# Editing a nanobody against a spike base protein

A phenylalanine stands out from a strand of the target, and an arginine and aromatic side chains of the nanobody framework gather around it. The target is a spike base protein of the RCAP_Rcc01079 family from Roseobacteraceae, possibly just one domain of it. Every structure and outcome here is a computer prediction, not a measurement.

Target sequence: MTPSDTTDLAEVAIGLYVETGGALEMTTVRGETRTVQVADFSILPVGVTRVHATGTTASGIHALVLT

Starting nanobody: DVQLVESGGGLVQAGGSLRVSCAASGRTFSINAMGWFRQAPGKEREFVAAIDTSRGSTYYADSVKGRFTISRDSAKNTVYLQMNSLKPEDTAVYYCAAERFSYDSDGDILSVSNYWGQGTQVTVSS

The predicted pose of the binder on its target:
Amino acid sequence: MTPSDTTDLAEVAIGLYVETGGALEMTTVRGETRTVQVADFSILPVGVTRVHATGTTASGIHALVLT
Amino acid sequence: DVQLVESGGGLVQAGGSLRVSCAASGRTFSINAMGWFRQAPGKEREFVAAIDTSRGSTYYADSVKGRFTISRDSAKNTVYLQMNSLKPEDTAVYYCAAERFSYDSDGDILSVSNYWGQGTQVTVSS
Repeated sequence: MTPSDTTDLAEVAIGLYVETGGALEMTTVRGETRTVQVADFSILPVGVTRVHATGTTASGIHALVLT
Repeated sequence: DVQLVESGGGLVQAGGSLRVSCAASGRTFSINAMGWFRQAPGKEREFVAAIDTSRGSTYYADSVKGRFTISRDSAKNTVYLQMNSLKPEDTAVYYCAAERFSYDSDGDILSVSNYWGQGTQVTVSS
């Protein structure tokens, strides 16, 4: 997926997978926007509605969805 | 700090099943998630499945959903990956990973760091 400051994920994610670590700025299902520092090949088990382009230096980000 | 040892790999026919396991030792009370990655020859390492140690939530790559099941034995600090309906493209070295989270003052995850096992070979023949 491509980070965006203005567009929510097509589906709400139940978690994120990140191939290349760095900073990850995201809006959670609770409506809070925050930044997490992740390592390469990280699984982040949080509900996410948006991954922001500003504030995100991590790459290879995959939204994990139920469907 | 944390040592991960995979086992249970082997040769299986397509359509068959296999269970791999990963035992964690050392400072295991600090592990917040465990999971499986795999790497086939000439390919990049890819995510397979993960389980959160606090809530037990499970996550799967699309390529394995419905076929693989991750589970955890918290008393033994061991995770399992049950692989059903195996295909030749599932052939890879399967790596166990463990994650340690740090938290901010509000209890939200602030950072993630990882530990890796040595891998176990799974080979699916046609």

Numbering is sequential along each chain, not by an antibody scheme. Edits are always in the nanobody, and target residues are marked as such. Each variant is built on and compared with the working design, the best one so far.

## 1. I109W

What does tryptophan do at this CDR3 position?

Result: Predicted affinity falls. I109 rests against target L44 and makes a backbone hydrogen bond to target R34. With tryptophan the nanobody has no reliable placement, perhaps because the ring is too bulky.

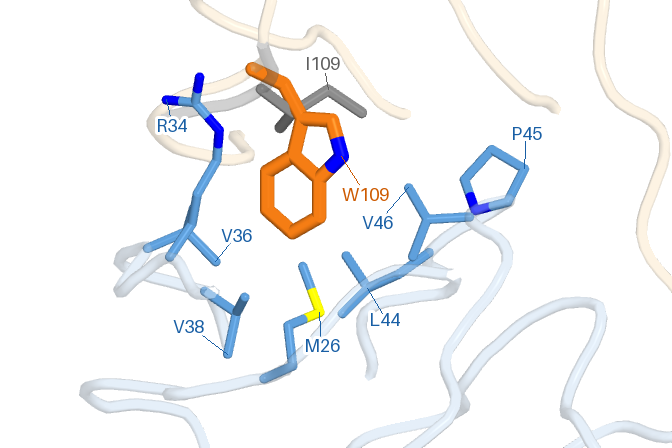
I109W near target R34, V36 and L44, with the old side chain gray, the new one orange and the target's residues blue. The close-ups each come from a single predicted structure, whose polar contacts are dashed; only those that persist from model to model count as bonds in the text.

## 2. I109A

How does alanine fare in the same place?

Result: The predicted effect is strongly negative, and the binding mode is again uncertain. A methyl group probably cannot cover target L44 as isoleucine does. I109 stays.

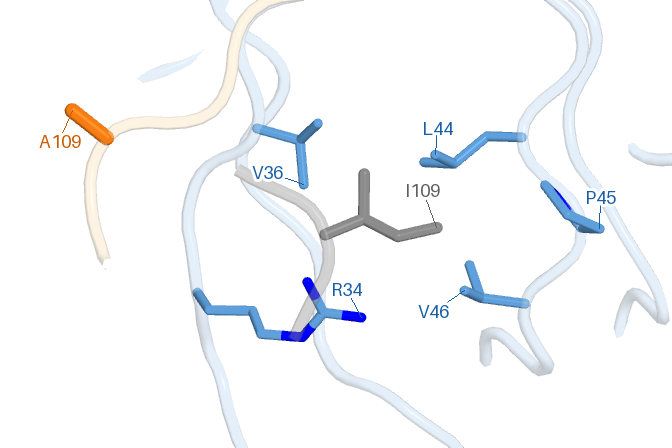
I109A, overlaid on the working design's pose, near target R34 and L44.

## 3. Y59R/L110N

What follows from arginine in CDR2 and asparagine in CDR3?

Result: The pair is predicted to diminish binding greatly. Y59 lies on target I14, P45 and L64, a nonpolar patch likely to disfavor a charge, while L110 pairs its backbone with target Q37. No dependable complex emerges, and either edit could be responsible.

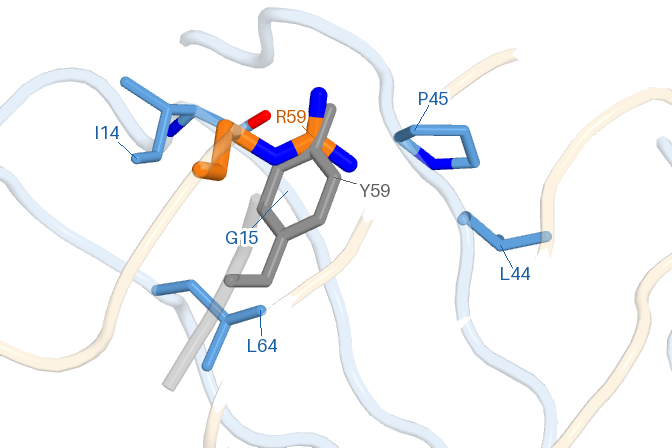
Y59R near target I14, P45 and L64.

## 4. E99W

What happens when this CDR3 glutamate becomes tryptophan?

Result: Predicted affinity is essentially unchanged. E99 touches target I43 and hydrogen-bonds to its backbone. W99 bonds to the backbone of target F41 instead and lies against target S42 and I43, apparently an even trade. The working design keeps E99.

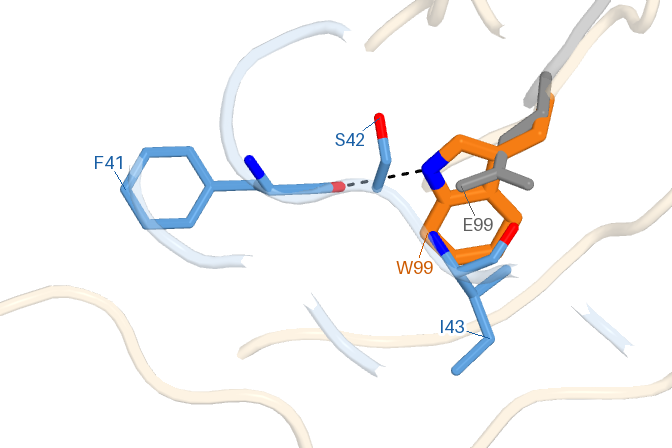
E99W beside target F41, S42 and I43.

## 5. F101V/D108N

How do valine and asparagine fare together in CDR3?

Result: The predicted effect is negative, with no settled binding mode. F101 covers target P45, and D108 touches target R34 near the like-charged target E32. Losing the ring on proline may outweigh any relief of repulsion, but the edits are not separated.

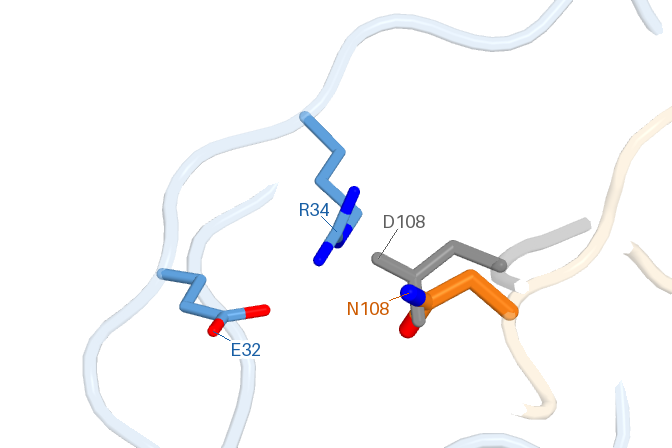
D108N near target E32 and R34.

## 6. Y59L/F101N

What if aromatic residues in CDR2 and CDR3 are both replaced?

Result: Predicted affinity falls steeply. Both original rings touch target P45, and without them the nanobody's position is unresolved. Leucine stays nonpolar, whereas asparagine seems a poor partner for proline.

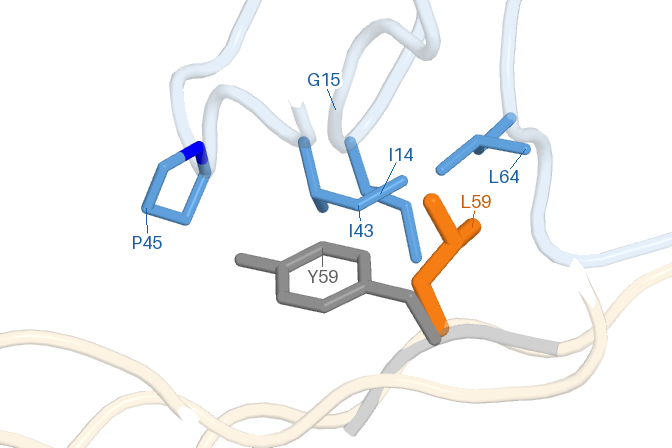
Y59L, overlaid on the working design's pose, near target I14, P45 and L64.

## 7. F101M/V112I

What do these two nonpolar CDR3 edits do?

Result: They are predicted to diminish binding. V112 pairs its backbone with target Q37 and A39 and touches target V38 and S42, while F101 meets target P45. The variant has no trustworthy placement, so its contacts cannot show which edit matters.

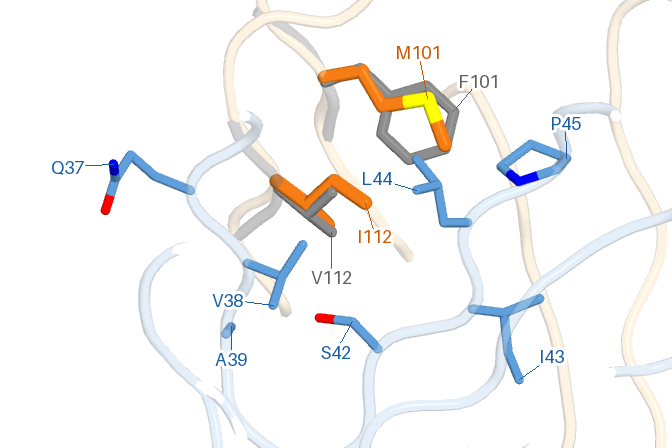
F101M/V112I near target Q37, V38, A39 and P45.

## 8. A50H/Y59L

How do histidine and leucine fare together in CDR2?

Result: Predicted affinity rises. H50 touches target I43, as alanine did, but offers more surface. L59 keeps target I14 and L64 while letting go of target P45 in this model. The two may share the nonpolar patch better, though neither can be credited alone. Both edits enter the working design.

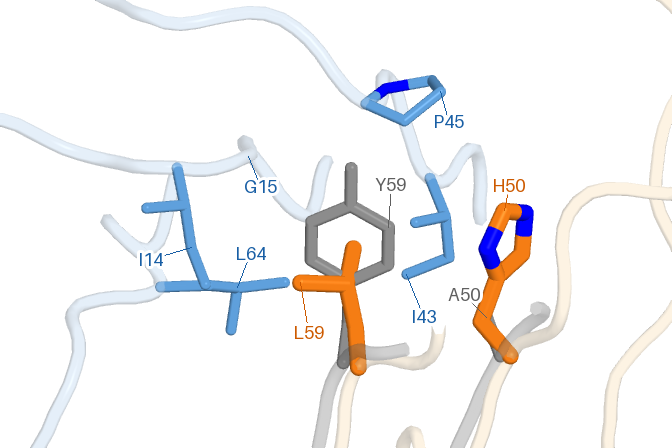
A50H/Y59L near target I14, I43, P45 and L64.

## 9. V112I

What does isoleucine do on its own at this CDR3 position?

Result: The edit is predicted to boost binding and is carried forward. I112 keeps valine's backbone pairing and side-chain contacts, and also reaches target L44. Its extra carbon probably fills nonpolar space. That points to F101M as the problem in variant 7, although CDR2 has since changed.

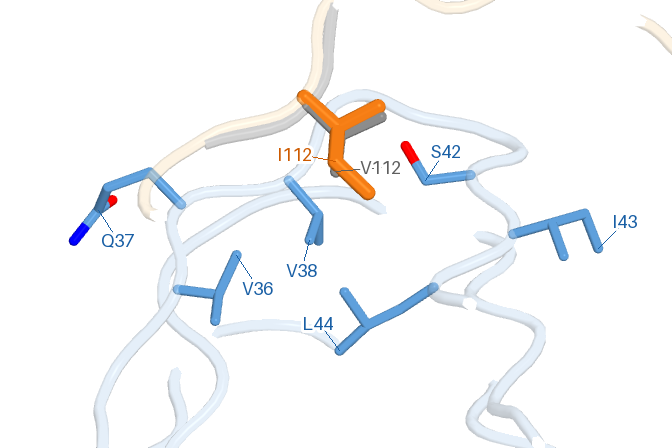
V112I near target Q37, V38, S42 and L44.

## 10. F101D/D104Y

What if CDR3 gains an aspartate at one position and loses one at another?

Result: Predicted affinity drops sharply, and no reliable complex forms. D104 only grazes target R34, whereas F101 lies on target P45. A charge against that proline is the likelier cause, though this is not isolated.

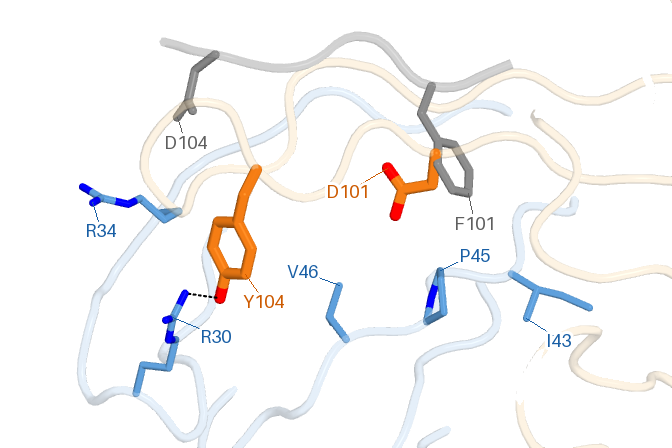
F101D/D104Y near target R30, R34 and P45.

## 11. D52T/D108N

What comes of neutralizing an aspartate in both CDR2 and CDR3?

Result: The predicted effect is positive, and both edits join the working design. D52 has no consistent partner, but T52 meets target P45. D108 by now forms salt bridges with target R30 and R34, yet remains near target E32. N108 gives up both attraction and repulsion while still touching target R34. Nanobody N114 also loses its bond to the target F41 backbone. The new nonpolar contact and reduced repulsion may together outweigh these losses.

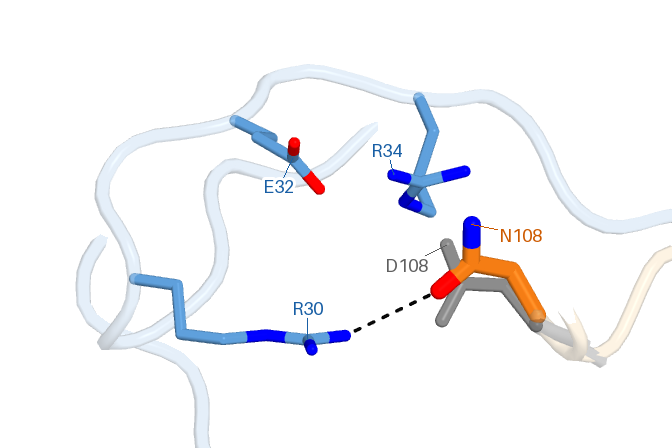
D108N near target R30, E32 and R34.

## 12. E99F

How does phenylalanine fare in place of this CDR3 glutamate?

Result: It is predicted to diminish binding greatly. F99 touches target S42 but loses both the contact and the hydrogen bond with target I43. Nanobody F37, F47 and L59 also lose contact with target I43, L64 and P45, respectively. Unlike glutamate or tryptophan, phenylalanine cannot hydrogen-bond to the target backbone, which may explain the difference.

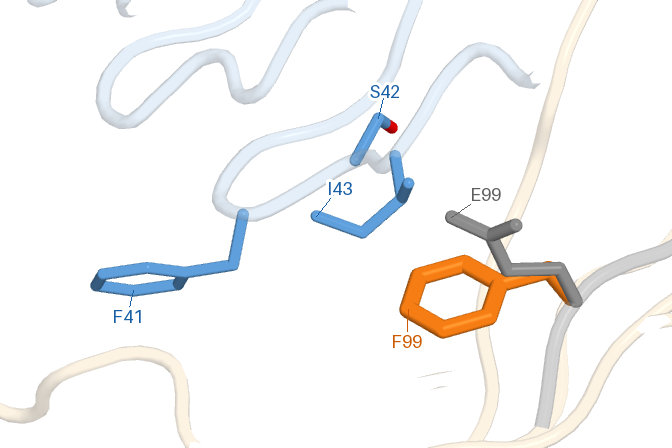
E99F beside target F41, S42 and I43.

## 13. T52G/L59Y

What happens with glycine and the original tyrosine in CDR2?

Result: Predicted affinity falls. T52, L59 and H50 all touch target P45 in the working design, and none of these positions does afterward. Y59 meets target I43 instead, while nanobody F37 loses that residue and F47 loses target L64. New contacts from nanobody I109 and N114 apparently do not compensate.

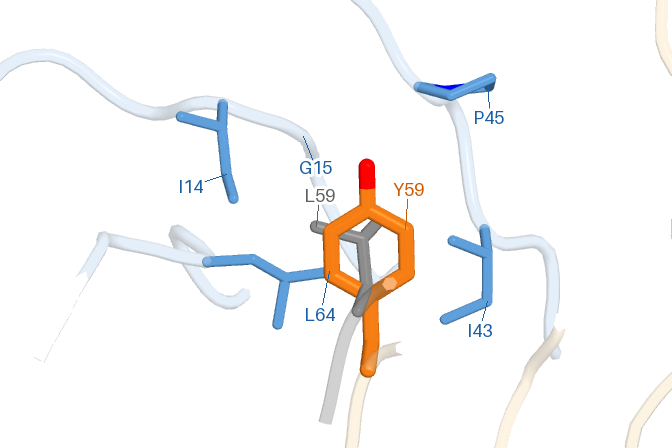
L59Y near target I14, I43, P45 and L64.

## 14. S111A/N114T

What do alanine and threonine do late in CDR3?

Result: The predicted effect is strongly negative. A111 touches target Q37 just as serine does. T114, however, only brushes target A39, D40 and S42, losing asparagine's hydrogen bond to the target D40 backbone. That loss is the likelier cause.

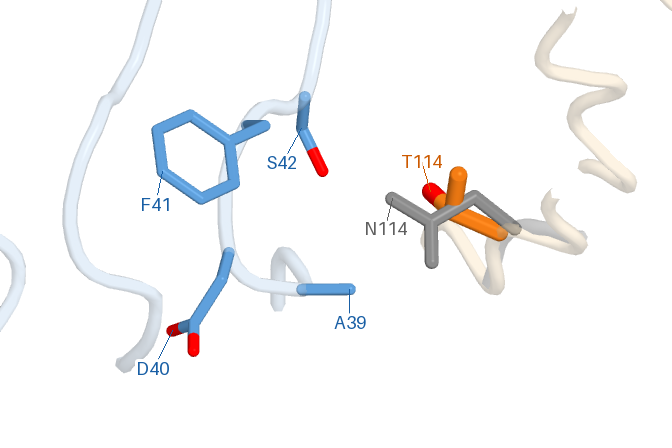
N114T near target A39, D40 and S42.

## 15. F101W/N114Q

What if two CDR3 residues grow while keeping their character?

Result: Predicted affinity falls a long way. W101 still meets target P45, but nanobody T52 no longer does. Q114 bonds to the backbone of target F41 instead of target D40. The larger side chains may disturb a close fit, though these modest shifts do not fully explain the drop.

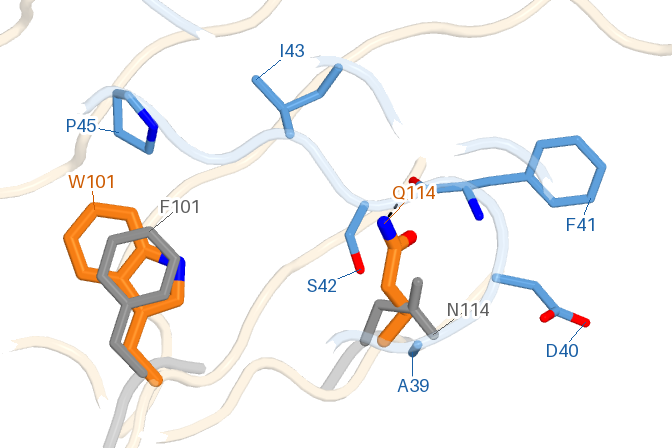
F101W/N114Q near target D40, F41 and P45.

## 16. H50I/E99I

How does isoleucine fare in both CDR2 and CDR3?

Result: The pair is predicted to diminish binding severely, leaving the binding mode uncertain. H50 touches target I43 and P45, and E99 bonds to the target I43 backbone. Isoleucine's side chain cannot make that bond, which fits the earlier edits at 99, but H50I may contribute too.

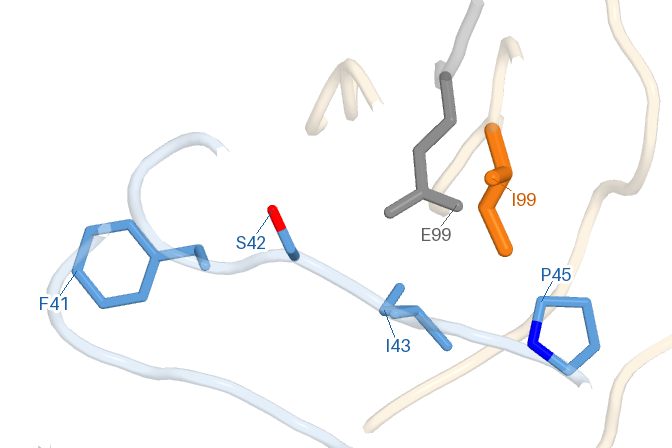
E99I near target S42, I43 and P45.

## 17. L59F/S111D

What follows from phenylalanine in CDR2 and aspartate in CDR3?

Result: The predicted effect is large and negative. F59 keeps leucine's partners and adds target I43, but D111 only skims target V36 and Q37, where serine rests against the latter. Framework K65 loses its bond to the target V65 backbone. Either the ring or the charge could be shifting the fit.

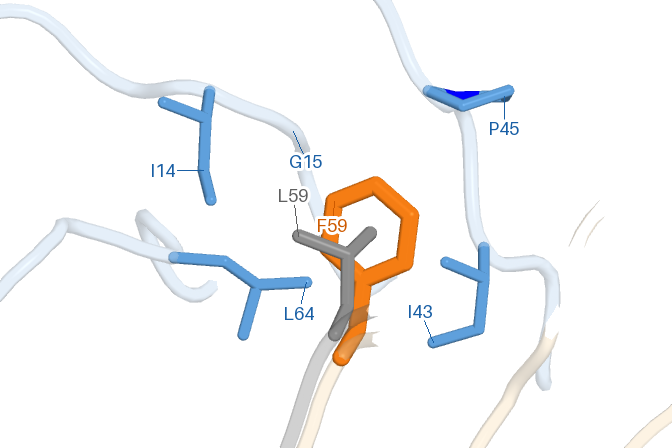
L59F near target I14, I43, P45 and L64.

## 18. T52L/S111T

What do leucine in CDR2 and threonine in CDR3 change?

Result: Predicted affinity holds about level. L52 keeps the contact with target P45, which nanobody I109 now also reaches, while T111 only grazes target V36 and Q37. Small gains and losses may cancel. The working design stays as it is.

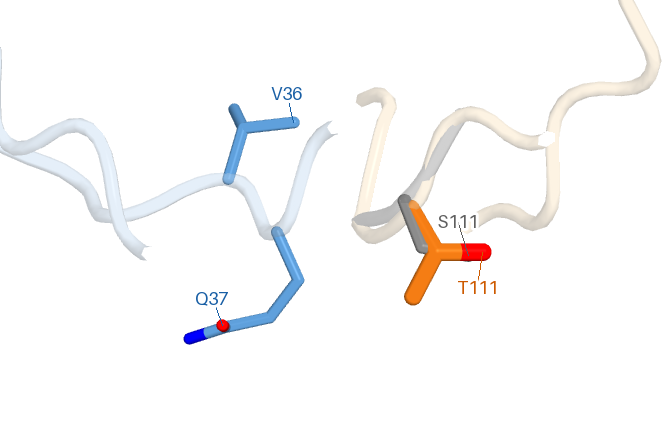
S111T beside target V36 and Q37.

## 19. I109V

What does shortening this CDR3 isoleucine by one carbon do?

Result: Predicted affinity falls. V109 still touches target L44, so the partners alone do not explain it. Since tryptophan and alanine also fare worse, isoleucine's size and shape probably fit this spot best among those tried.

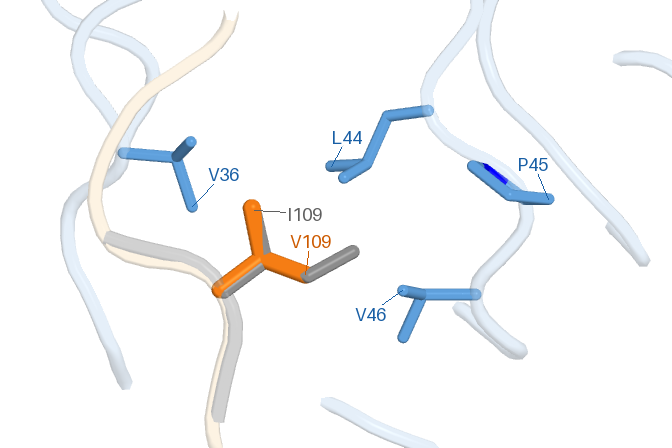
I109V near target V36, L44 and P45.

## The final design

The best design is variant 11, carrying A50H/D52T/Y59L/D108N/V112I. Its interface is modelled with confidence, and its predicted affinity is far above that of the starting nanobody.

Final sequence: DVQLVESGGGLVQAGGSLRVSCAASGRTFSINAMGWFRQAPGKEREFVAHITTSRGSTLYADSVKGRFTISRDSAKNTVYLQMNSLKPEDTAVYYCAAERFSYDSDGNILSISNYWGQGTQVTVSS

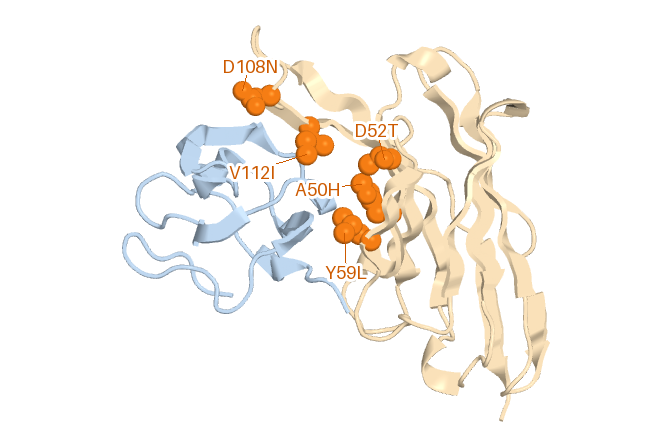
The whole final complex, with the target pale blue, the nanobody pale orange and side chains that differ from the start as orange spheres.

## What this target wants

The predictions favor closely fitted cover for a largely nonpolar surface. Framework F37, R45, F47 and W116, never edited here, lie against target Y17, F41, I43 and L64. Nanobody H50, T52, L59 and F101 surround target P45, with leucine at 52 also tolerated alongside S111T. Every variant replacing F101 fares worse, though each carries a second edit.

In CDR3, the predictions favor isoleucine at both 109 and 112 against target L44, with the backbones of 110 and 112 paired to target Q37 and A39. They also favor side chains that hydrogen-bond to the target backbone: glutamate or tryptophan at 99, and asparagine at 114. Neutral N108 is preferred in combination with T52, and serine serves at 111.

The changes to avoid, on these predictions, are resizing I109, removing the hydrogen bond at 99 or 114, and, less certainly, adding charge at 59, 101 or 111.